Q: The target is a DUF4280 domain-containing protein from Clostridium: MGVEYIVRGAVMCCSCGSCPSNIKIPISHGSYVDNVPILNKTDNTTANISTFGICILTEKPCVVSPGQWTDVQEDKLISGNPALTTNSIMFTNCGGIIRFITSGQ

The starting antibody Fv, with each chain numbered sequentially, is: VH: QVQLQQSGPELVKPGVSVKISCKASGYDLSTYTIYWVKQRPGQGLEWIGWIFPFDGRTKYNEKFKGKATLTADTSSSTASMQLSSLTSEDSAVYFCARDHDNSMDYWGQGTSVTVSS VL: DIVLTQSPASLAVSLGQRATISCRASESLYYYGTDYLNWYQQKPGQPPKLLIYRASNLESGIPARFSGSGSRTDFTLTINPVEADDVATYYCQQQVGLPVTFGSGTKLEIK

Predicted starting complex, target first:
């Protein structure tokens, strides 16, 4: 798979989680691929990222503490902020690494 | 279309080991934790342990440490459990199940293990 | 270990009536806004089948006559109306902590 922009519903996996999760964007930034909203670097809150099942380290249900997106597309701005791509990752404040499995496209 | 297909029944003598396989299809095995569960006749369900096939991490119920060994081979989409030093108390049906969102949403059909002298 | 106590152990219900199955936990199953209690149906010779997850959410493909309620330590599975296909053993299960534990089961029969 080549590098693609991330849209609503892209599948994520967390290194500390036991199952994947879909990225959410309740309110679009106003940019779309095939009528599906594009995500950007600011989409780094619990409104965007929920749970990955059981946390392998704590052995309790996963409660994500999101960090910041890295490896974003710096030369493509969505509402003034870099777009997320299939190469983008996040180190969570709990020590997990979130990666995209699909772009949502 | 998610399916977990387990290996067939085992009739074995005490003291040997057996390996039960659980082949996943319809999804990527590497991204979901596999739970293993024991059910003896007339008794309830007992959690053995889980394995996260992405990196092979495991967690065991203390009752089964030293008895069960969980492995996964993502290239063949197969999770496996080895039971060692079998006794009559190990005679049971063993299930693999996929963890999804903190519930076991798909189960294998079960593998009967019978330990006879 | 979290002990799940189901009641009754067996239950006979007429077709078309309501069945109510109780599950009580020795510790709260509540964690960050969610109760981690699941319900399964198991028919003889078959694996368990997920009915309800996280106390009250109906699994895809399960008839709406199945419902779950309760929180913390007291949970209920309701089947209304009961149909012949519902003859099975029902288990509650917690996934809030390790070891994962199951209730002892409730056998439902049609009278």
């Amino acid at each position: 798979m080549g590098v693609e922009y991330i849209v609503r519903g892209a599948v994520m996996c967390c290194s500390c989680g036991s199952c994947p999760s879909n990225i959410k964007i309740p309110i679009s930034h106003g940019s779309y691929v095939d009528n599906v909203p594009i995500l950007n670097k600011t989409d780094n809150t619990t409104a965007n990222i929920s749970t990955f099942g059981i946390c392998i380290l704590t052995e309790k249900p996963c409660v994500v503490s999101p960090g910041q997106w890295t490896d974003v597309q710096e030369d493509k701005l969505i509402s003034g902020n870099p777009a997320l791509t299939t190469n983008s990752i996040m180190f969570t404040n709990c020590g997990g690494i979130i990666r995209f499995i699909t772009s949502g496209q | 279309q998610v399916q977990l297909q387990q290996s067939g029944p085992e009739l074995v003598k005490p003291g040997v080991s057996v390996k039960i396989s659980c082949k996943a299809s319809g999804y990527d095995l590497s991204t979901y934790t596999i739970y293993w569960v024991k059910q003896r006749p007339g008794q309830g369900l007992e959690w053995i342990g889980w394995i996260f096939p992405f990196d092979g991490r495991t967690k065991y119920n203390e009752k089964f440490k030293g008895k069960a060994t969980l492995t996964a081979d993502t290239s063949s989409s197969t999770a496996s459990m080895q039971l060692s030093s079998l006794t009559s108390e190990d005679s049971a049906v063993y299930f693999c199940a996929r963890d999804h969102d903190n519930s076991m949403d798909y189960w294998g059909q079960g593998t009967s293990v019978t330990v006879s002298s | 270990d979290i002990v799940l106590t189901q009641s009754p152990a067996s239950l006979a219900v007429s077709l078309g009536q309501r069945a109510t199955i109780s599950c009580r936990a020795s510790e709260s199953l509540y964690y960050y806004g969610t109760d981690y209690l699941n319900w399964y149906q198991q028919k003889p010779g078959q694996p368990p089948k997920l009915l309800i997850y996280r106390a009250s959410n109906l699994e895809s493909g399960i008839p709406a006559r199945f419902s779950g309620s309760g929180s913390r330590t007291d949970f209920t599975l309701t089947i209304n109306p009961v149909e012949a296909d519902d003859v099975a053993t029902y288990y509650c299960q917690q996934q809030v902590g390790l070891p994962v534990t199951f209730g002892s089961g409730t056998k439902l029969e049609i009278k």

A: All structures and binding effects here are computational predictions, not experimental findings.

Q: What does light-chain V96L do?

A: The calculation has no preference. Valine and leucine both rest against target P61 from CDR-L3, so the larger side chain apparently adds little there. Heavy-chain F54 also reaches target R99, but the starting design stays.

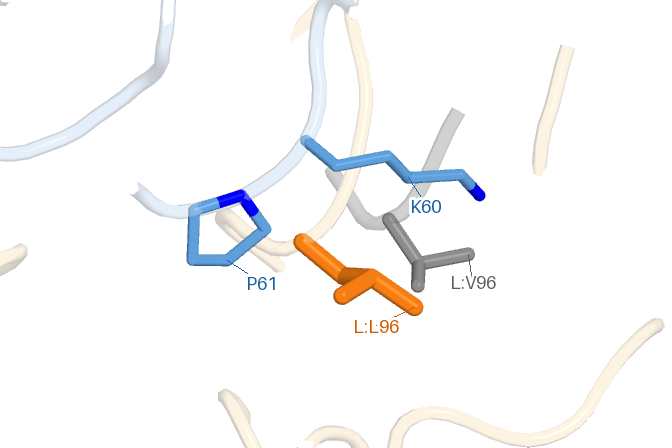
Light-chain V96L near target K60 and P61, with the old side chain gray, the new one orange and target residues blue. These views use one predicted model apiece and draw its polar contacts as dashes; the text follows the consensus of the predictions, so the two can differ.

Q: What about heavy-chain R57H and N102G with light-chain G97P?

A: The calculation strongly disfavors them. Originally, heavy-chain R57 in CDR-H2 hydrogen-bonds to the backbone of target S15, heavy-chain N102 in CDR-H3 meets target G53, and light-chain G97 in CDR-L3 grazes target E59. The variant cannot be placed reliably. Histidine's shorter reach or altered loop flexibility could be responsible.

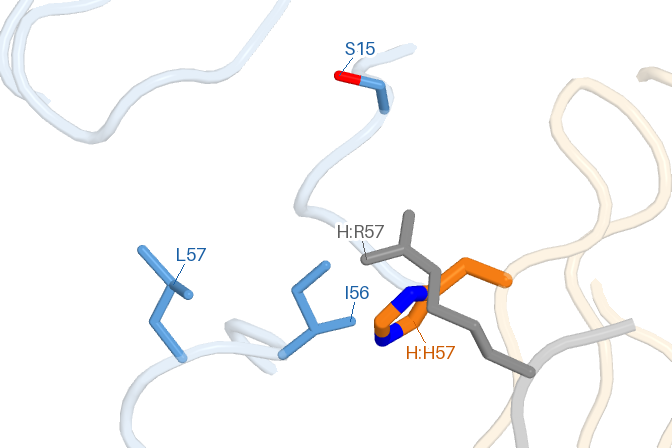
Heavy-chain R57H with target S15, I56 and L57.

Q: And heavy-chain N102D alone?

A: It is neither favored nor disfavored, and is not kept. Aspartate, similar in size to asparagine, trades the contact with target G53 for a hydrogen bond to target T51, while heavy-chain D99 gains contact with target C19. The exchange seems to be an even one.

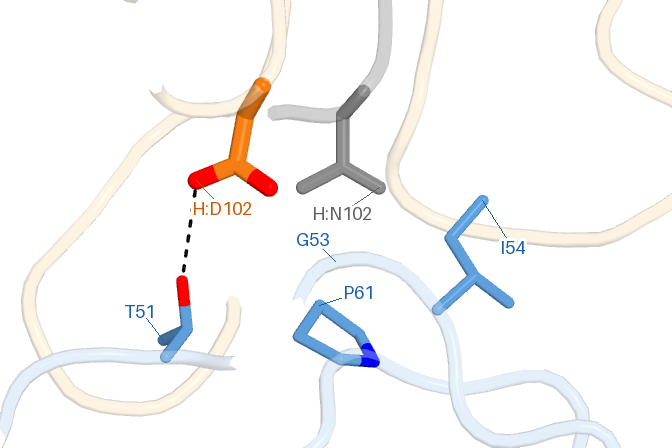
Heavy-chain N102D with target T51, G53, I54 and P61.

Q: How does light-chain Y36E fare?

A: It is strongly disfavored by the calculation. The CDR-L1 tyrosine lies against target P61, and with glutamate the binding arrangement becomes uncertain. Aromatic rings pair well with proline, so a charged side chain is probably a poor substitute.

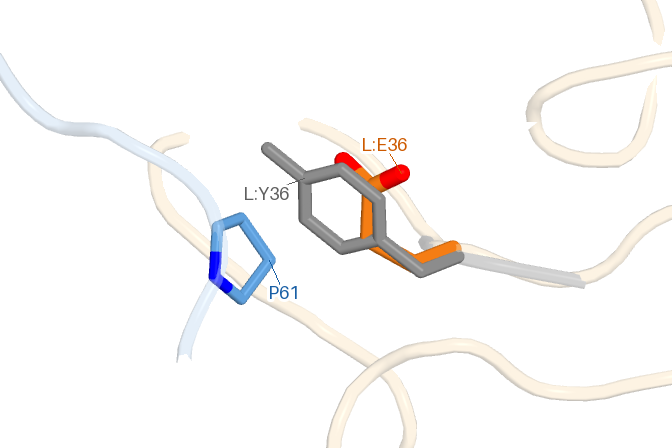
Light-chain Y36E, overlaid on the earlier design's pose, beside target P61.

Q: What happens with heavy-chain Y35F and N102I plus light-chain Y31N?

A: The calculation disfavors the set. Heavy-chain Y35 in CDR-H1 has no consistent partner, heavy-chain N102 meets target G53, and light-chain Y31 in CDR-L1 spans target K60, P61 and V63. No dependable arrangement emerges afterward, and the blame cannot be assigned to one change.

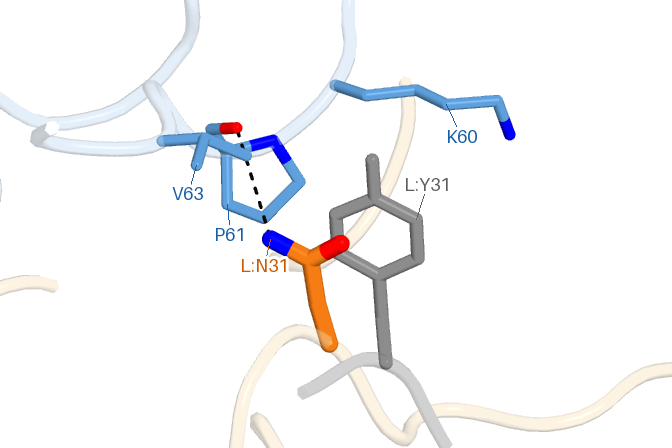
Light-chain Y31N with target K60, P61 and V63.

Q: And heavy-chain Y32G with light-chain Y36M and L98G?

A: This variant is disfavored too. Beforehand, heavy-chain Y32 in CDR-H1 brushes target P20, light-chain Y36 meets target P61, and light-chain L98 in CDR-L3 leans on target E59. Removing two side chains and another ring may take away too much supporting surface, though the variant's placement is too uncertain to tell.

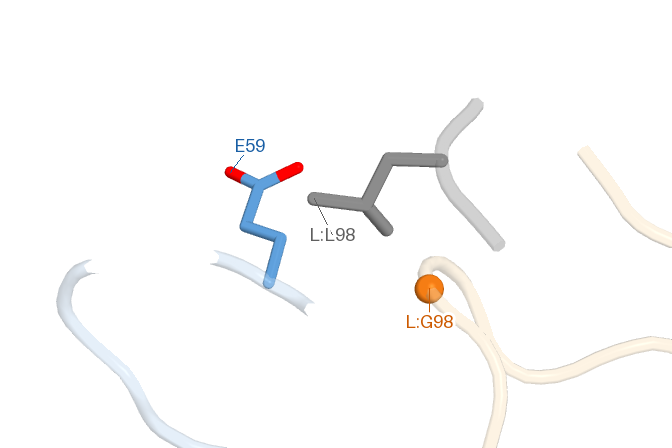
Light-chain L98G beside target E59.

Q: What does heavy-chain T33K do?

A: The calculation comes out strongly against it. The CDR-H1 threonine sits against target S18, while the lysine variant finds no reliable fit. A long, charged side chain may be hard to accommodate so near this target loop.

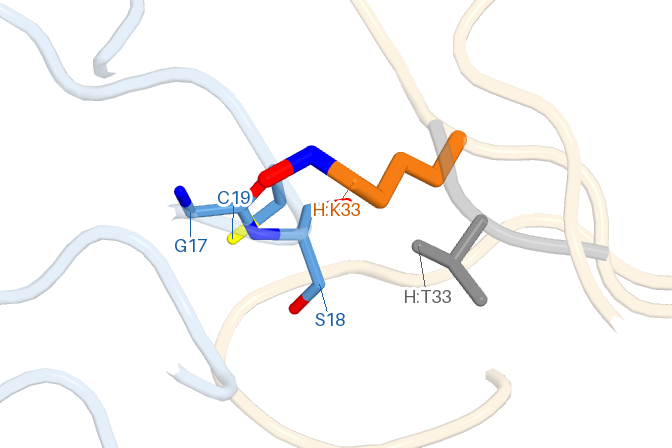
Heavy-chain T33K with target G17, S18 and C19.

Q: What about heavy-chain S30I?

A: It is strongly favored by the calculation and becomes the best design so far. The CDR-H1 serine has no regular partner, whereas isoleucine reaches I101 on a target strand. Pairing these nonpolar side chains plausibly helps settle the antibody on the target.

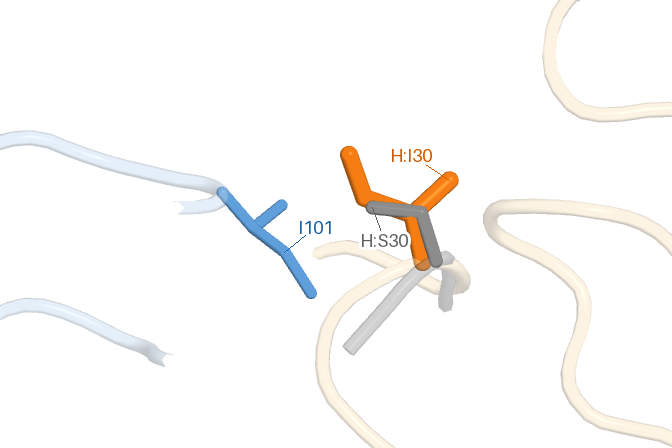
Heavy-chain S30I near target I101, with the old binder overlaid on the new pose.

Q: With I30 in place, how do heavy-chain T33Y, W50T and F52V fare?

A: The calculation strongly disfavors this combination. In the best design so far, T33 hydrogen-bonds to the backbone of target S18 and touches target C19. In CDR-H2, W50 covers target S18 and I56, and F52 meets target C13, P20 and I101. The variant has no trustworthy placement, perhaps through crowding at 33, lost packing at the other positions, or both.

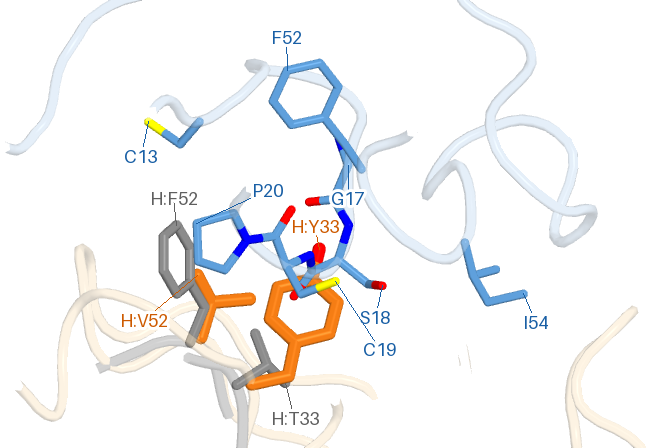
Heavy-chain T33Y and F52V, overlaid on the earlier design's pose, with target C13, G17, S18, C19, P20, F52 and I54.

Q: And heavy-chain Y32I with light-chain Y32N and Y36F?

A: They are disfavored by the calculation. Heavy-chain 32 still grazes target P20, while in CDR-L1, light-chain 32 still meets target V63 and light-chain 36 still meets target P61. These unchanged partners do not explain the decline.

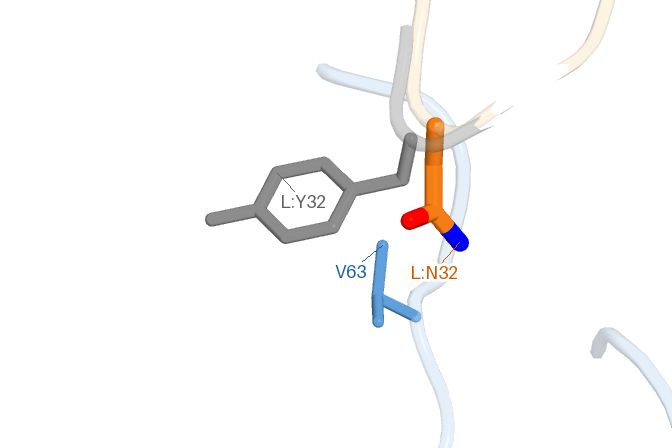
Light-chain Y32N beside target V63.

Q: What comes of heavy-chain F54Y with light-chain V96D and L98E?

A: The calculation favors them, and all three enter the best design so far. Heavy-chain 54 in CDR-H2 keeps its ring against target C13 and I101. Light-chain 96 exchanges contact with target P61 for a salt bridge and a backbone hydrogen bond with target K60. Light-chain 98 retains its contacts with target I54 and E59, including a hydrogen bond between backbones, but brings negative charge close to E59.

Heavy-chain D99 also gains contact with target C19, and heavy-chain N102 hydrogen-bonds to the backbone of target G53. The salt bridge is a plausible source of the gain, but this variant does not isolate it.

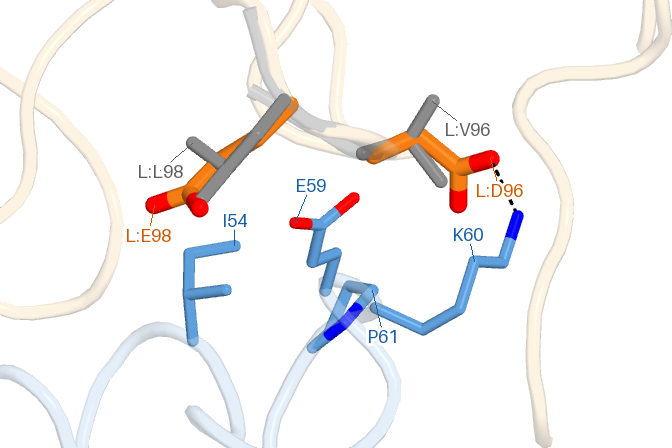
Light-chain L98E and V96D with target I54, E59, K60 and P61.

Q: What does heavy-chain F52L do?

A: Leucine is favored by the calculation, so this is now the best design so far. Phenylalanine touches target C13, P20 and I101, while leucine keeps only P20. Lost contacts do not explain a gain, although a smaller nonpolar side chain might fit more comfortably.

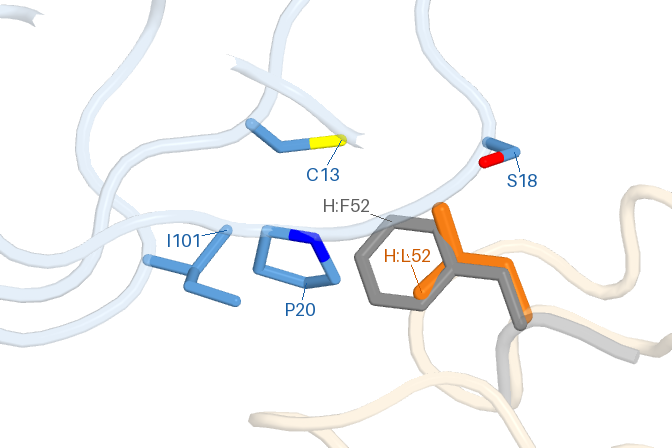
Heavy-chain F52L with target C13, S18, P20 and I101.

Q: How about light-chain Q95L?

A: The calculation is indifferent, and glutamine stays. From CDR-L3 it only skims target I54 and P61, whereas leucine settles against I54. That nonpolar contact looks suitable but brings no clear predicted benefit.

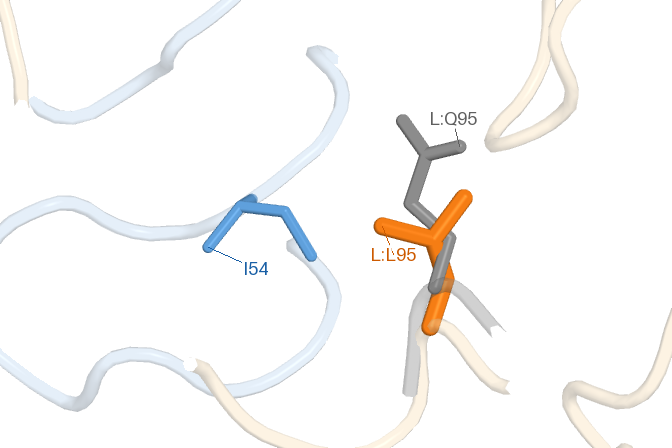
Light-chain Q95L beside target I54.

Q: And heavy-chain Y54K?

A: Lysine is strongly disfavored by the calculation. It still reaches target I101 but loses tyrosine's contact with target C13. This nonpolar patch seems to suit a broad ring, phenylalanine or tyrosine, better than a flexible, charged chain.

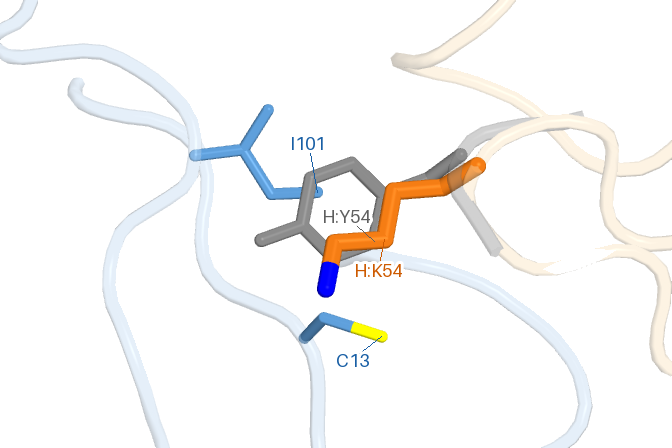
Heavy-chain Y54K with target C13 and I101.

Q: What happens with light-chain E98L?

A: The calculation favors neither residue, so glutamate remains. Leucine preserves the contacts with target I54 and E59 and the backbone hydrogen bond, while removing the neighboring like charges. Heavy-chain R57 also gains a hydrogen bond to the backbone of target S15. The tie suggests that the earlier three-change gain owes more to heavy-chain F54Y, light-chain V96D or both.

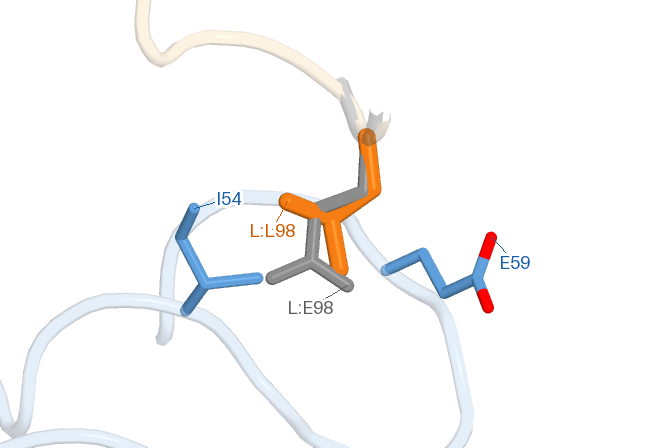
Light-chain E98L with target I54 and E59.

Q: What about light-chain Y31G?

A: It makes no clear difference to the calculation and is not carried forward. Glycine gives up tyrosine's contacts with target K60, P61 and V63, and light-chain D96 loses its backbone hydrogen bond with K60. The contacts do not explain the tie, but the ring appears dispensable in this design.

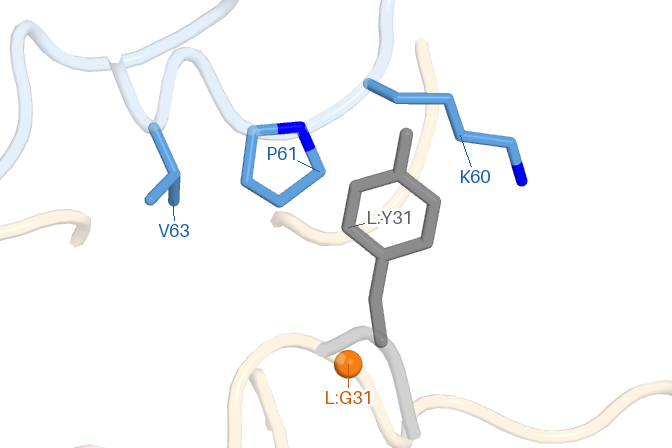
Light-chain Y31G with target K60, P61 and V63.

Q: Which design is best overall?

A: The calculation strongly favors, over the start, the design with heavy-chain S30I, F52L and F54Y and light-chain V96D and L98E. Its interface is predicted with confidence, and its sequence is: VH: QVQLQQSGPELVKPGVSVKISCKASGYDLITYTIYWVKQRPGQGLEWIGWILPYDGRTKYNEKFKGKATLTADTSSSTASMQLSSLTSEDSAVYFCARDHDNSMDYWGQGTSVTVSS VL: DIVLTQSPASLAVSLGQRATISCRASESLYYYGTDYLNWYQQKPGQPPKLLIYRASNLESGIPARFSGSGSRTDFTLTINPVEADDVATYYCQQQDGEPVTFGSGTKLEIK

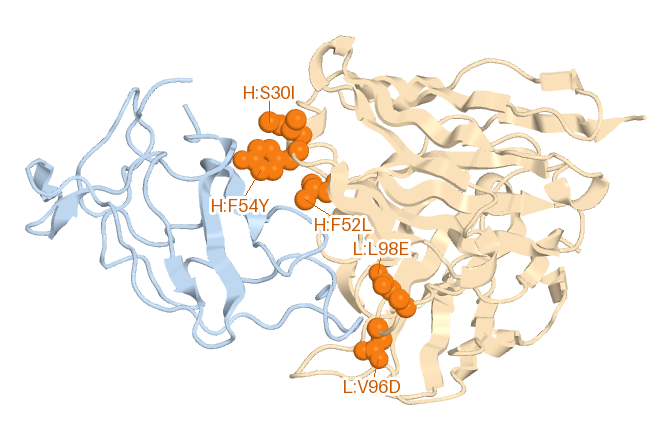
The final complex, with the target pale blue, the binder pale orange and side chains that differ from the start as orange spheres.

Q: What does this target want from a binder?

A: Around target C13, P20 and I101, the predictions favor nonpolar surface: an aromatic ring at heavy-chain 54, leucine over phenylalanine at 52, and isoleucine at 30. That isoleucine gives the largest predicted step, although its contact with I101 is not evident in the final model.

Along target C14 to C19, the favored design keeps heavy-chain T33 and R57 for hydrogen bonds to the backbone, with heavy-chain W50 covering target S18 and I56. Heavy-chain 102 accepts either asparagine or aspartate near target G53.

At target E59 to P61, it pairs opposite charges, heavy-chain K59 with E59 and light-chain D96 with K60, though neither pair is tested alone. It also keeps light-chain Y36 against P61. Light-chain 31, 95 and 98 tolerate the single changes tried.

The predictions argue most clearly against lysine at heavy-chain 33 or 54 and glutamate at light-chain 36, each of which puts a charge against an uncharged part of the target.